# Side-chain replacements in a minibinder against glutathione S-transferase

The target was a glutathione S-transferase from Alphaproteobacteria.

Target sequence: MPARALTRRLAAGITAPMVIYKIFRAPEAEAFDRDKTSRGAPVDLSDGYIHFSTRAQLEQTLAKHFAQETGLVLLALEADGLGPELKWEPSRGGQLFPHLYRPLEIADVLWSAPIEDGPGGHVLPARAGTDAGGDAAQTSASARNGESG

Starting binder sequence: MSEEERELREEIRRYLREKKLKVRKVKDEDDGIEYYAYVLQFKGGAVAFLLFKEDLERGKAVAQFSDGRKLELPLEEFKEYLKEVKQ

In silico complex, binder last:
Amino acid sequence: MPARALTRRLAAGITAPMVIYKIFRAPEAEAFDRDKTSRGAPVDLSDGYIHFSTRAQLEQTLAKHFAQETGLVLLALEADGLGPELKWEPSRGGQLFPHLYRPLEIADVLWSAPIEDGPGGHVLPARAGTDAGGDAAQTSASARNGESG
Amino acid sequence: MSEEERELREEIRRYLREKKLKVRKVKDEDDGIEYYAYVLQFKGGAVAFLLFKEDLERGKAVAQFSDGRKLELPLEEFKEYLKEVKQ
């Protein structure tokens, strides 16, 4: 691939996810609602930035870090709206994970919803399954998670 | 184990240092494999060039996108790209 074509693809934002997610435990969600700002969960404080997941990363995040926990709250945010303190950093398997190097503000949040518990484990809110804005994502993009080439 | 592959890895590391590109050493949480990554941040996303030993030995680098997609590219194309990138 010519270098100019690669640069154009990288600059075009053809790969930018629109919505990213934070999982809070109940006390963390309650504190956030009270204070309107959060420096993150304890692991976020220890690491120095707030951990987020893309929609494609959510199930793995739940399985690896929140197994058998209940009372979880899912927060949805627009990555574009978080500003330059949002950094995508490589980790497990070379995947890029979104990390926020500032406090999360209540105004950053698009919506929040409980993560329910079912016989097979955590059940994501239906709204997360259509996080590309619902209407358009069903017809044009692979909003059906798990469609990979 | 190829001398050519070892020389390519050294050349790429040297080139990244000479361009003062911010390279991050990453240790994989699951298998402990260490690799180098150069990350370009965009509004709403990012791409990382991942420099795994095995890929470099095959003359390849990987472009990992924030949406999960990957692009494998020849090292020569990656080096040409780096020459054109403004920091």
């Amino acid at each position: 691939m010519p270098a100019r074509a690669l640069t154009r693809r990288l600059a075009a934002g053809i790969t930018a996810p629109m919505v990213i997610y934070k999982i809070f435990r109940a006390p963390e969600a309650e504190a956030f609602d009270r204070d309107k700002t959060s420096r993150g969960a304890p692991v976020d404080l220890s690491d120095g930035y707030i951990h987020f997941s893309t929609r494609a990363q959510l199930e793995q995040t739940l399985a690896k870090h929140f197994a058998q926990e209940t009372g979880l709250v899912l927060l949805a945010l627009e990555a574009d709206g978080l500003g330059p303190e949002l950094k995508w950093e490589p980790s497990r398997g070379g995947q890029l994970f979104p990390h926020l190097y500032r406090p999360l503000e209540i105004a950053d949040v698009l919506w929040s919803a409980p993560i329910e518990d079912g016989p097979g484990g955590h059940v994501l809110p239906a709204r997360a399954g259509t996080d590309a804005g619902g209407d358009a994502a069903q017809t044009s993009a692979s909003a059906r998670n798990g469609e990979s080439g | 184990m190829s001398e050519e592959e070892r020389e390519l890895r050294e050349e790429i590391r040297r080139y990244l240092r000479e361009k003062k590109l911010k390279v991050r050493k990453v240790k994989d949480e699951d298998d402990g494999i260490e690799y180098y990554a150069y990350v370009l941040q965009f509004k709403g996303g990012a791409v990382a060039f991942l420099l795994f030993k095995e890929d470099l030995e095959r003359g390849k680098a990987v472009a990992q996108f924030s949406d999960g997609r990957k692009l494998e590219l020849p090292l020569e194309e990656f080096k040409e790209y780096l020459k054109e990138v403004k920091q």

All structures and binding effects described here were computed, and however plausible, none was measured.

## Design 1: Q41M + F42L + E84M

Q41M + F42L + E84M reduced predicted binding, so the starting binder remained the current lead. On the binder's second strand, Q41 had touched target K87 and hydrogen-bonded to the W88 backbone. Methionine, lacking the amide, kept only nonpolar contact with W88. Binder L42 met target I14 instead of A11, and M84 gained contact with target A3 and T7, apparently without compensating.

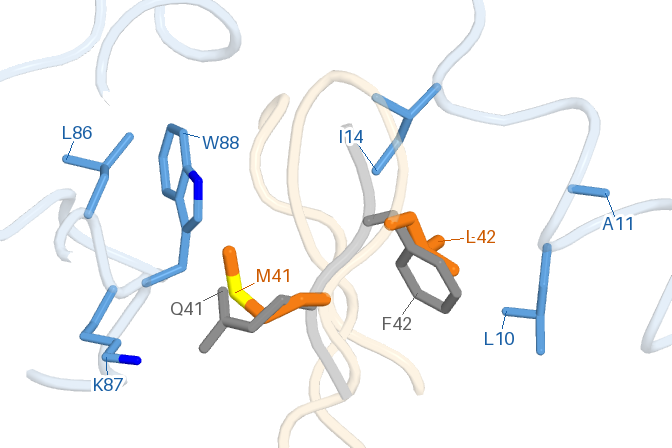
Q41M and F42L near target A11, I14, K87 and W88, with old side chains gray, new ones orange and target residues blue. Only one of the repeated predictions is pictured each time, with dashes for its possible hydrogen bonds; only those that persist from model to model count as bonds in the text.

## Design 2: A48L + F49Y

A48L + F49Y was predicted to be severely damaging, and the complex could not be placed reliably. On the binder's third strand, A48 had rested against target L96, and F49 against L10. Leucine may have overfilled a tight space, or the tyrosine hydroxyl may have suited its nonpolar surroundings poorly.

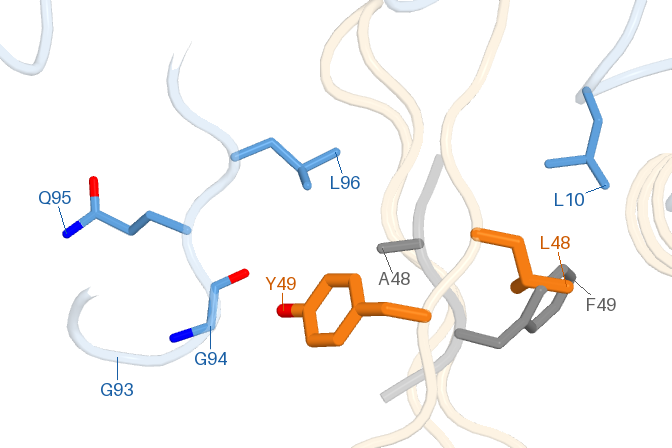
F49Y and A48L, overlaid on the earlier pose, near target L10 and L96.

## Design 3: A37Y + K70I

With A37Y + K70I, predicted affinity fell sharply and no dependable binding mode emerged. Binder A37, on the second strand, had lain against target P90, whereas K70 only grazed target G93. An aromatic ring in the space of a methyl group was the likelier difficulty.

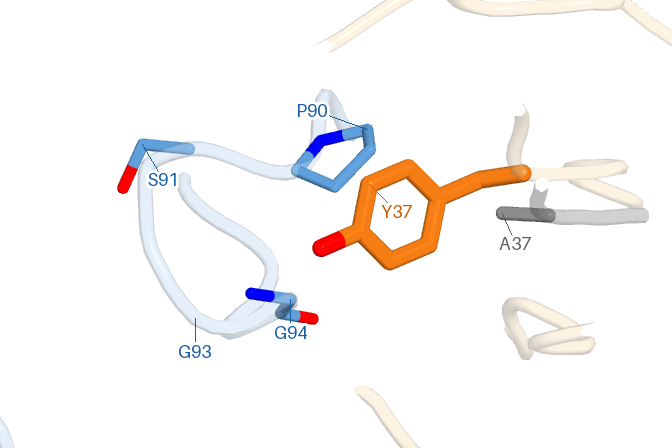
A37Y beside target P90, S91, G93 and G94.

## Design 4: Y35I + E80L

Y35I + E80L came out far behind in the prediction. Binder Y35, on the second strand, had hydrogen-bonded to the backbone of target S91 and G94, which isoleucine's side chain cannot do, and I35 merely brushed G94. Binder position 80 contributed little either way. The binder also moved, losing contact with target L10 and A11.

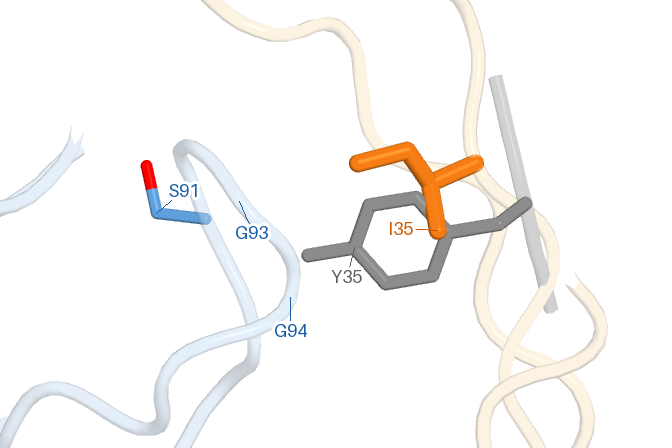
Y35I near target S91 and G94, with the old binder overlaid on the new pose.

## Design 5: Y35H + A37R

The Y35H + A37R binder was predicted to bind much more weakly. Histidine, though polar, is shorter than tyrosine and made no lasting contact. Binder R37 exchanged alanine's contact with target P90 for a hydrogen bond to the G94 backbone. As the binder shifted, its first strand lost contacts with target E89, P90 and R92.

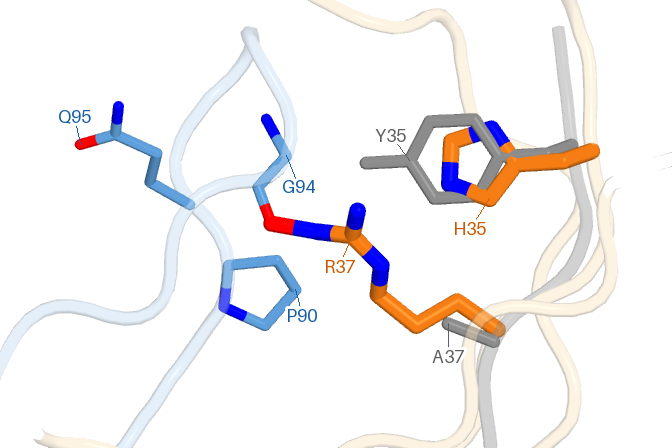
A37R and Y35H near target P90, G94 and Q95.

## Design 6: A48L + L71I

Predicted binding was greatly reduced by A48L + L71I, with no trustworthy model of the complex. Binder L71 had scarcely reached target R9, and its replacement was conservative. A second setback involving A48L strengthened the inference that target L96 left little room opposite this position.

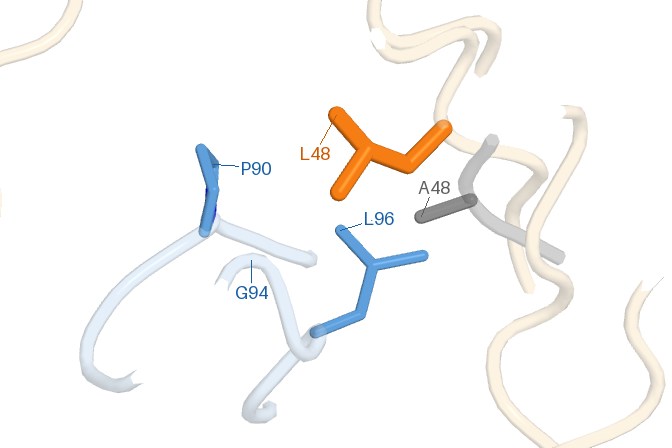
A48L among target P90, G94 and L96.

## Design 7: V26T + L50K

V26T + L50K lowered predicted affinity. On the binder's first strand, threonine loosened valine's nonpolar contact with target P90. On the third, K50 hydrogen-bonded to the backbone of target G94, against which leucine had rested. Binder Y35 lost its bonds to S91 and G94, so new polar contacts seemed to come at the expense of existing ones.

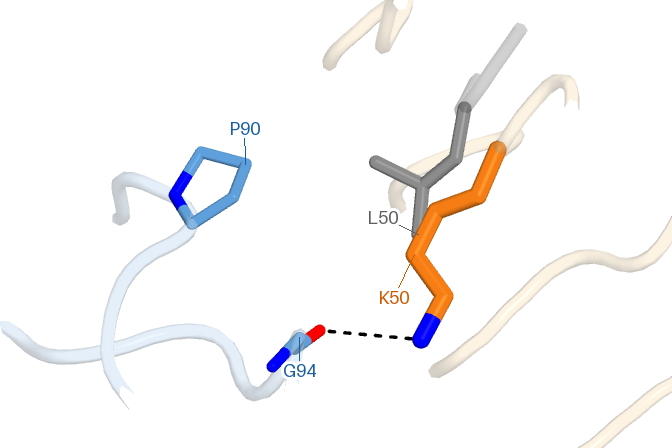
L50K beside target P90 and G94.

## Design 8: G44F + D67Y

G44F + D67Y was predicted to be tolerated, with binding essentially unchanged, and was not adopted. In the binder's loops, F44 replaced glycine's backbone hydrogen bond to target D80 with a packing contact, while Y67 newly reached target G13, I14 and M18. Contacts with target L10 and A11 disappeared, perhaps cancelling the gain.

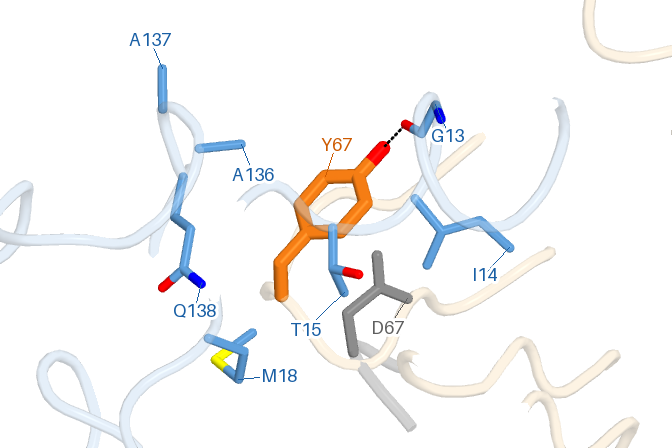
D67Y near target G13, I14 and M18.

## Design 9: Y15F + D55Y

Y15F + D55Y improved predicted binding, and this design became the current lead. Neither helical binder position had engaged the target consistently. Now F15 lay against target I14 and T15, and Y55 against R144. The binder shifted, giving up contacts with target L10 and A11. Both new rings offered plausible packing surfaces, but their contributions could not be separated.

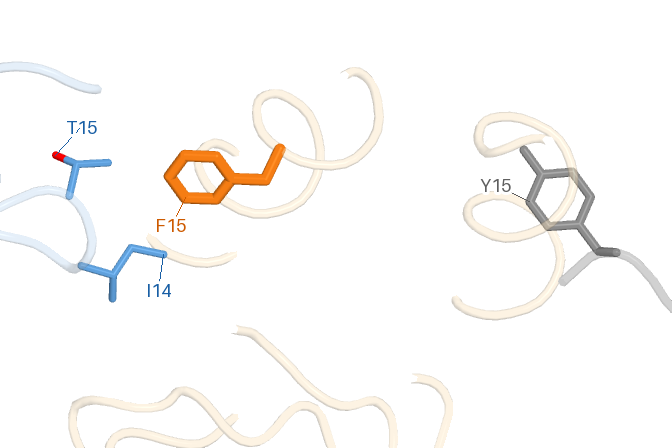
Y15F beside target I14 and T15.

## Design 10: R14Y + A48D + S66Y

R14Y + A48D + S66Y fell far behind the current lead in the prediction and gave no reliable pose. Binder R14 had been peripheral, but A48 had met target L96, and S66 both W88 and L96. A charge and a bulky ring were probably ill suited to this close, hydrophobic patch.

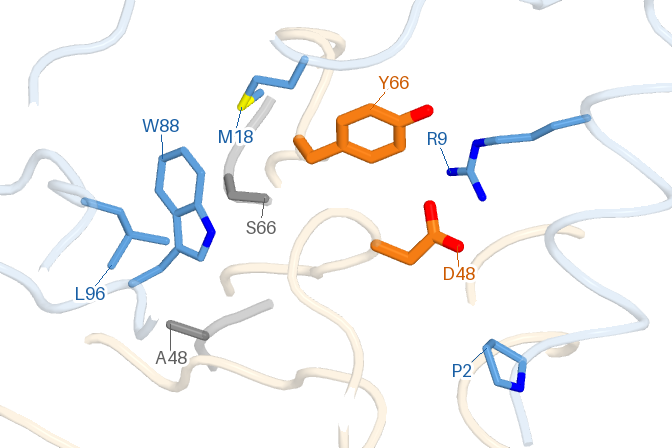
S66Y and A48D near target W88 and L96.

## Design 11: R24H + E54Q + F65I

Predicted affinity dropped steeply with R24H + E54Q + F65I. Binder H24 still touched target E89 but lacked arginine's salt bridge, and neutral Q54 lost glutamate's pairing with target R144. Binder I65 met target L10 rather than I14, and the repositioned binder lost its F15 contacts. Removing the charge pairs plausibly contributed.

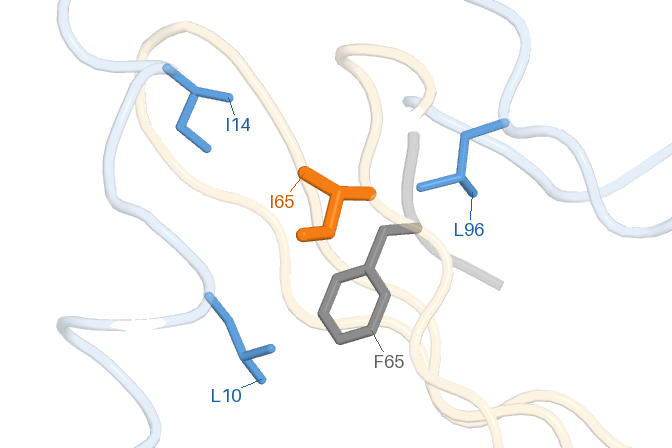
F65I near target L10, I14 and L96.

## Design 12: F15S + A46I

F15S + A46I was predicted to be highly damaging, leaving the binder's placement uncertain. Serine removed the ring that had met target I14 and T15, while isoleucine added branched bulk where binder A46 had fitted against target W88. Either lost packing or crowding could have been responsible.

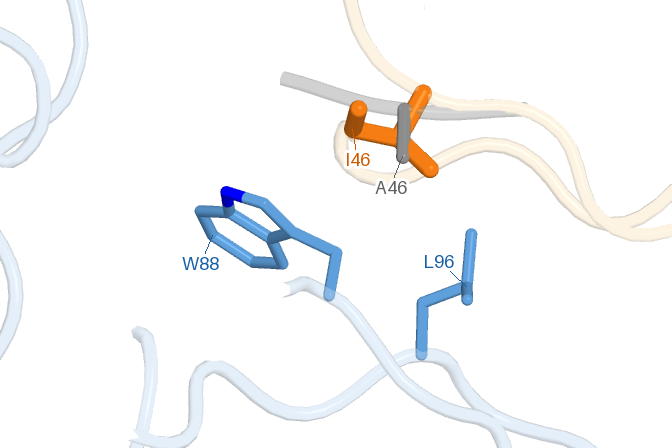
A46I beside target W88 and L96.

## Design 13: R14K + R24Q + V47A

The R14K + R24Q + V47A design was predicted to bind more weakly. Binder positions 14 and 47 had been marginal and remained so. Uncharged Q24 could not sustain the salt bridge to target E89, a likely cost, although the binder also shifted away from target I14 and T15.

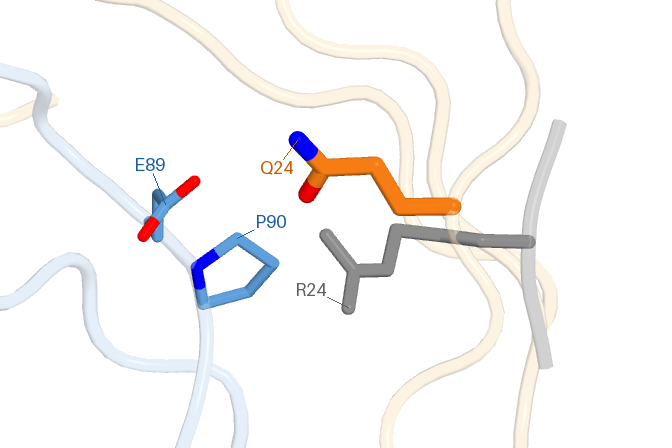
R24Q near target E89 and P90.

## Design 14: K22Y + V39I + L40F

K22Y + V39I + L40F came out ahead in the prediction and was carried forward as the current lead. Binder K22, on the first strand, had been unengaged; tyrosine lay along target K87 and hydrogen-bonded to the W88 backbone. Binder I39 touched target P90 less than valine had, and F40 made no lasting contact. In the adjusted pose, binder Q41 and G44 gained bonds to target L86 and W88, respectively, suggesting a better hold on this strand, although binder Y35 lost its bond to S91.

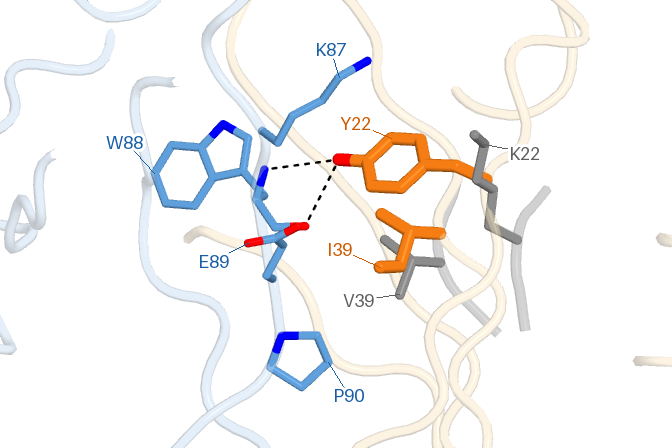
V39I and K22Y along target K87, W88, E89 and P90.

## Design 15: R24Q + D30W + Q64H

R24Q + D30W + Q64H greatly reduced predicted binding. Binder Q24 again lost the salt bridge to target E89, and W30 kept contact with target R92 but forfeited the pairing with K64. On the binder's fourth strand, Q64 had spanned target G94, Q95 and L96, whereas histidine engaged only G94. Its new hydrogen bond there apparently did not offset these losses.

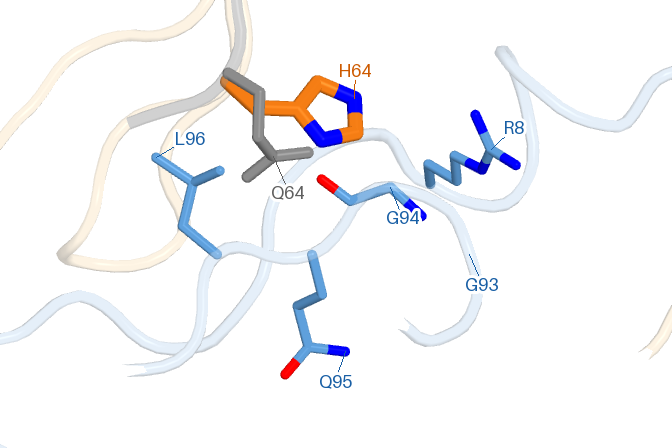
Q64H near target G94, Q95 and L96.

## Design 16: K19G + D28H + K43R

Predicted affinity rose with K19G + D28H + K43R, making this design the current lead. Binder K43 had only skimmed target D80, but arginine, with its broader charged group, formed a salt bridge to it. Binder H28 traded aspartate's bond to the target G93 backbone for packing against R92, while position 19 stayed out of contact. As the pose changed, binder D31 paired with target R92 and Y35 regained its bonds to S91 and G94, which may also have helped.

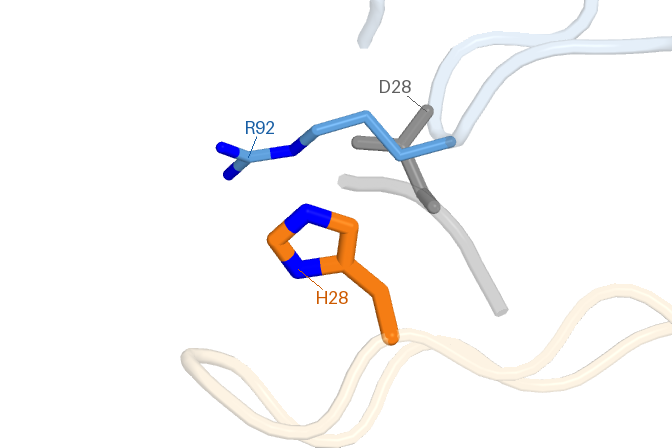
D28H beside target R92.

## Design 17: F15W + Y22F + E72A

F15W + Y22F + E72A was predicted to be damaging. Binder F22 preserved the contact with target K87 but, without a hydroxyl, lost the hydrogen bond to W88. Positions 15 and 72 made little or no contact before or after, so the missing bond was the most direct explanation.

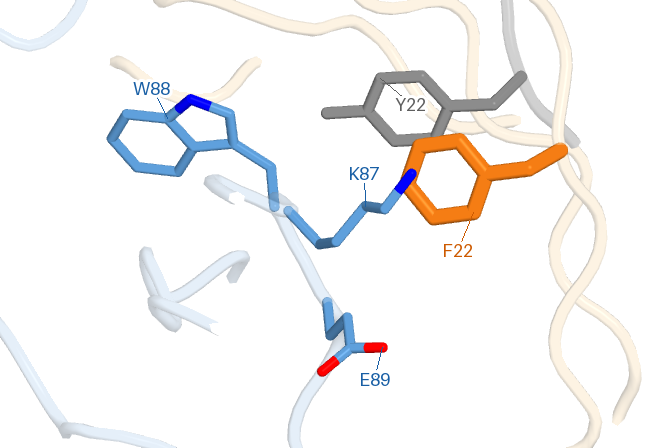
Y22F near target K87 and W88.

## Design 18: Q41S + F65I + D67E

Q41S + F65I + D67E came out behind the current lead in the prediction. Binder S41, presumably too short, lost glutamine's bonds to the backbone of target L86 and W88. The pose moved, and although binder I65 gained contact with target I14, E67 remained at the fringe near M18.

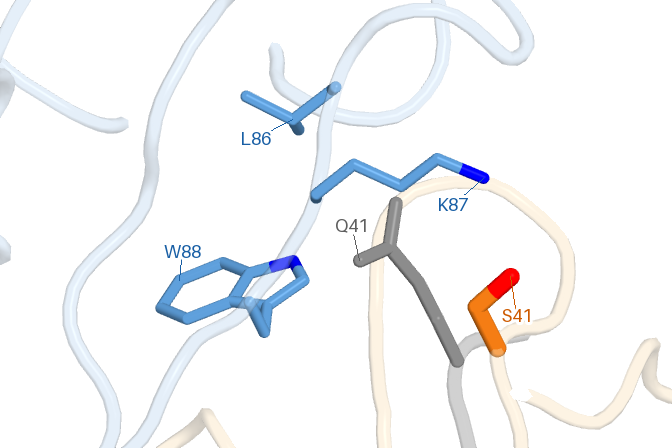
Q41S near target L86, K87 and W88.

## The resulting binder and the target's preferences

Design 16 was the best overall, with a confidently modelled interface and far stronger predicted binding than the start. It carried Y15F + K19G + K22Y + D28H + V39I + L40F + K43R + D55Y.

Final binder sequence: MSEEERELREEIRRFLREGKLYVRKVKHEDDGIEYYAYIFQFRGGAVAFLLFKEYLERGKAVAQFSDGRKLELPLEEFKEYLKEVKQ

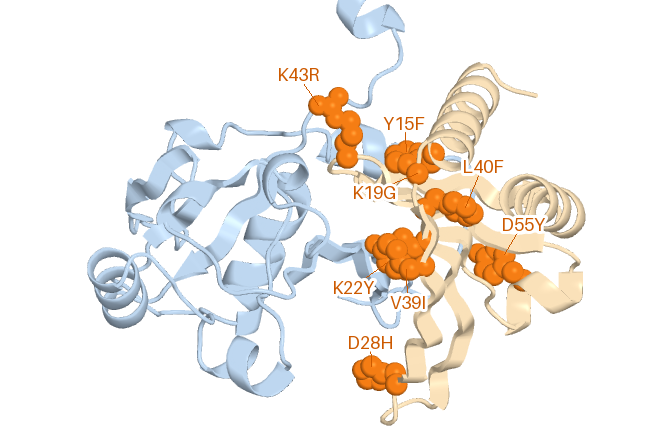
The final complex, with the target pale blue, the binder pale orange and side chains differing from the start as orange spheres.

Because replacements were always combined, the preferences at single positions remained inferences. The predictions favored a binder sheet laid along target L86 to L96, with side chains long and polar enough to hydrogen-bond to its backbone: Y22 to W88, Q41 to L86 and W88, and Y35 to S91 and G94. They also favored complementary charges, with binder R24 opposite target E89, R43 opposite D80, and D31 opposite R92, against which binder H28 rested.

Close packing appeared to call for small residues at binder A46, A48 and S66, facing target W88 and L96, and at A37, near P90. Binder V26 and L50 supplied nonpolar contact with target P90 and G94, and Q64 spanned G94 to L96. The predictions argued against bulk or charge at the small positions, against shortening the hydrogen-bonding side chains or removing their polar groups, and against giving up arginine at binder position 24.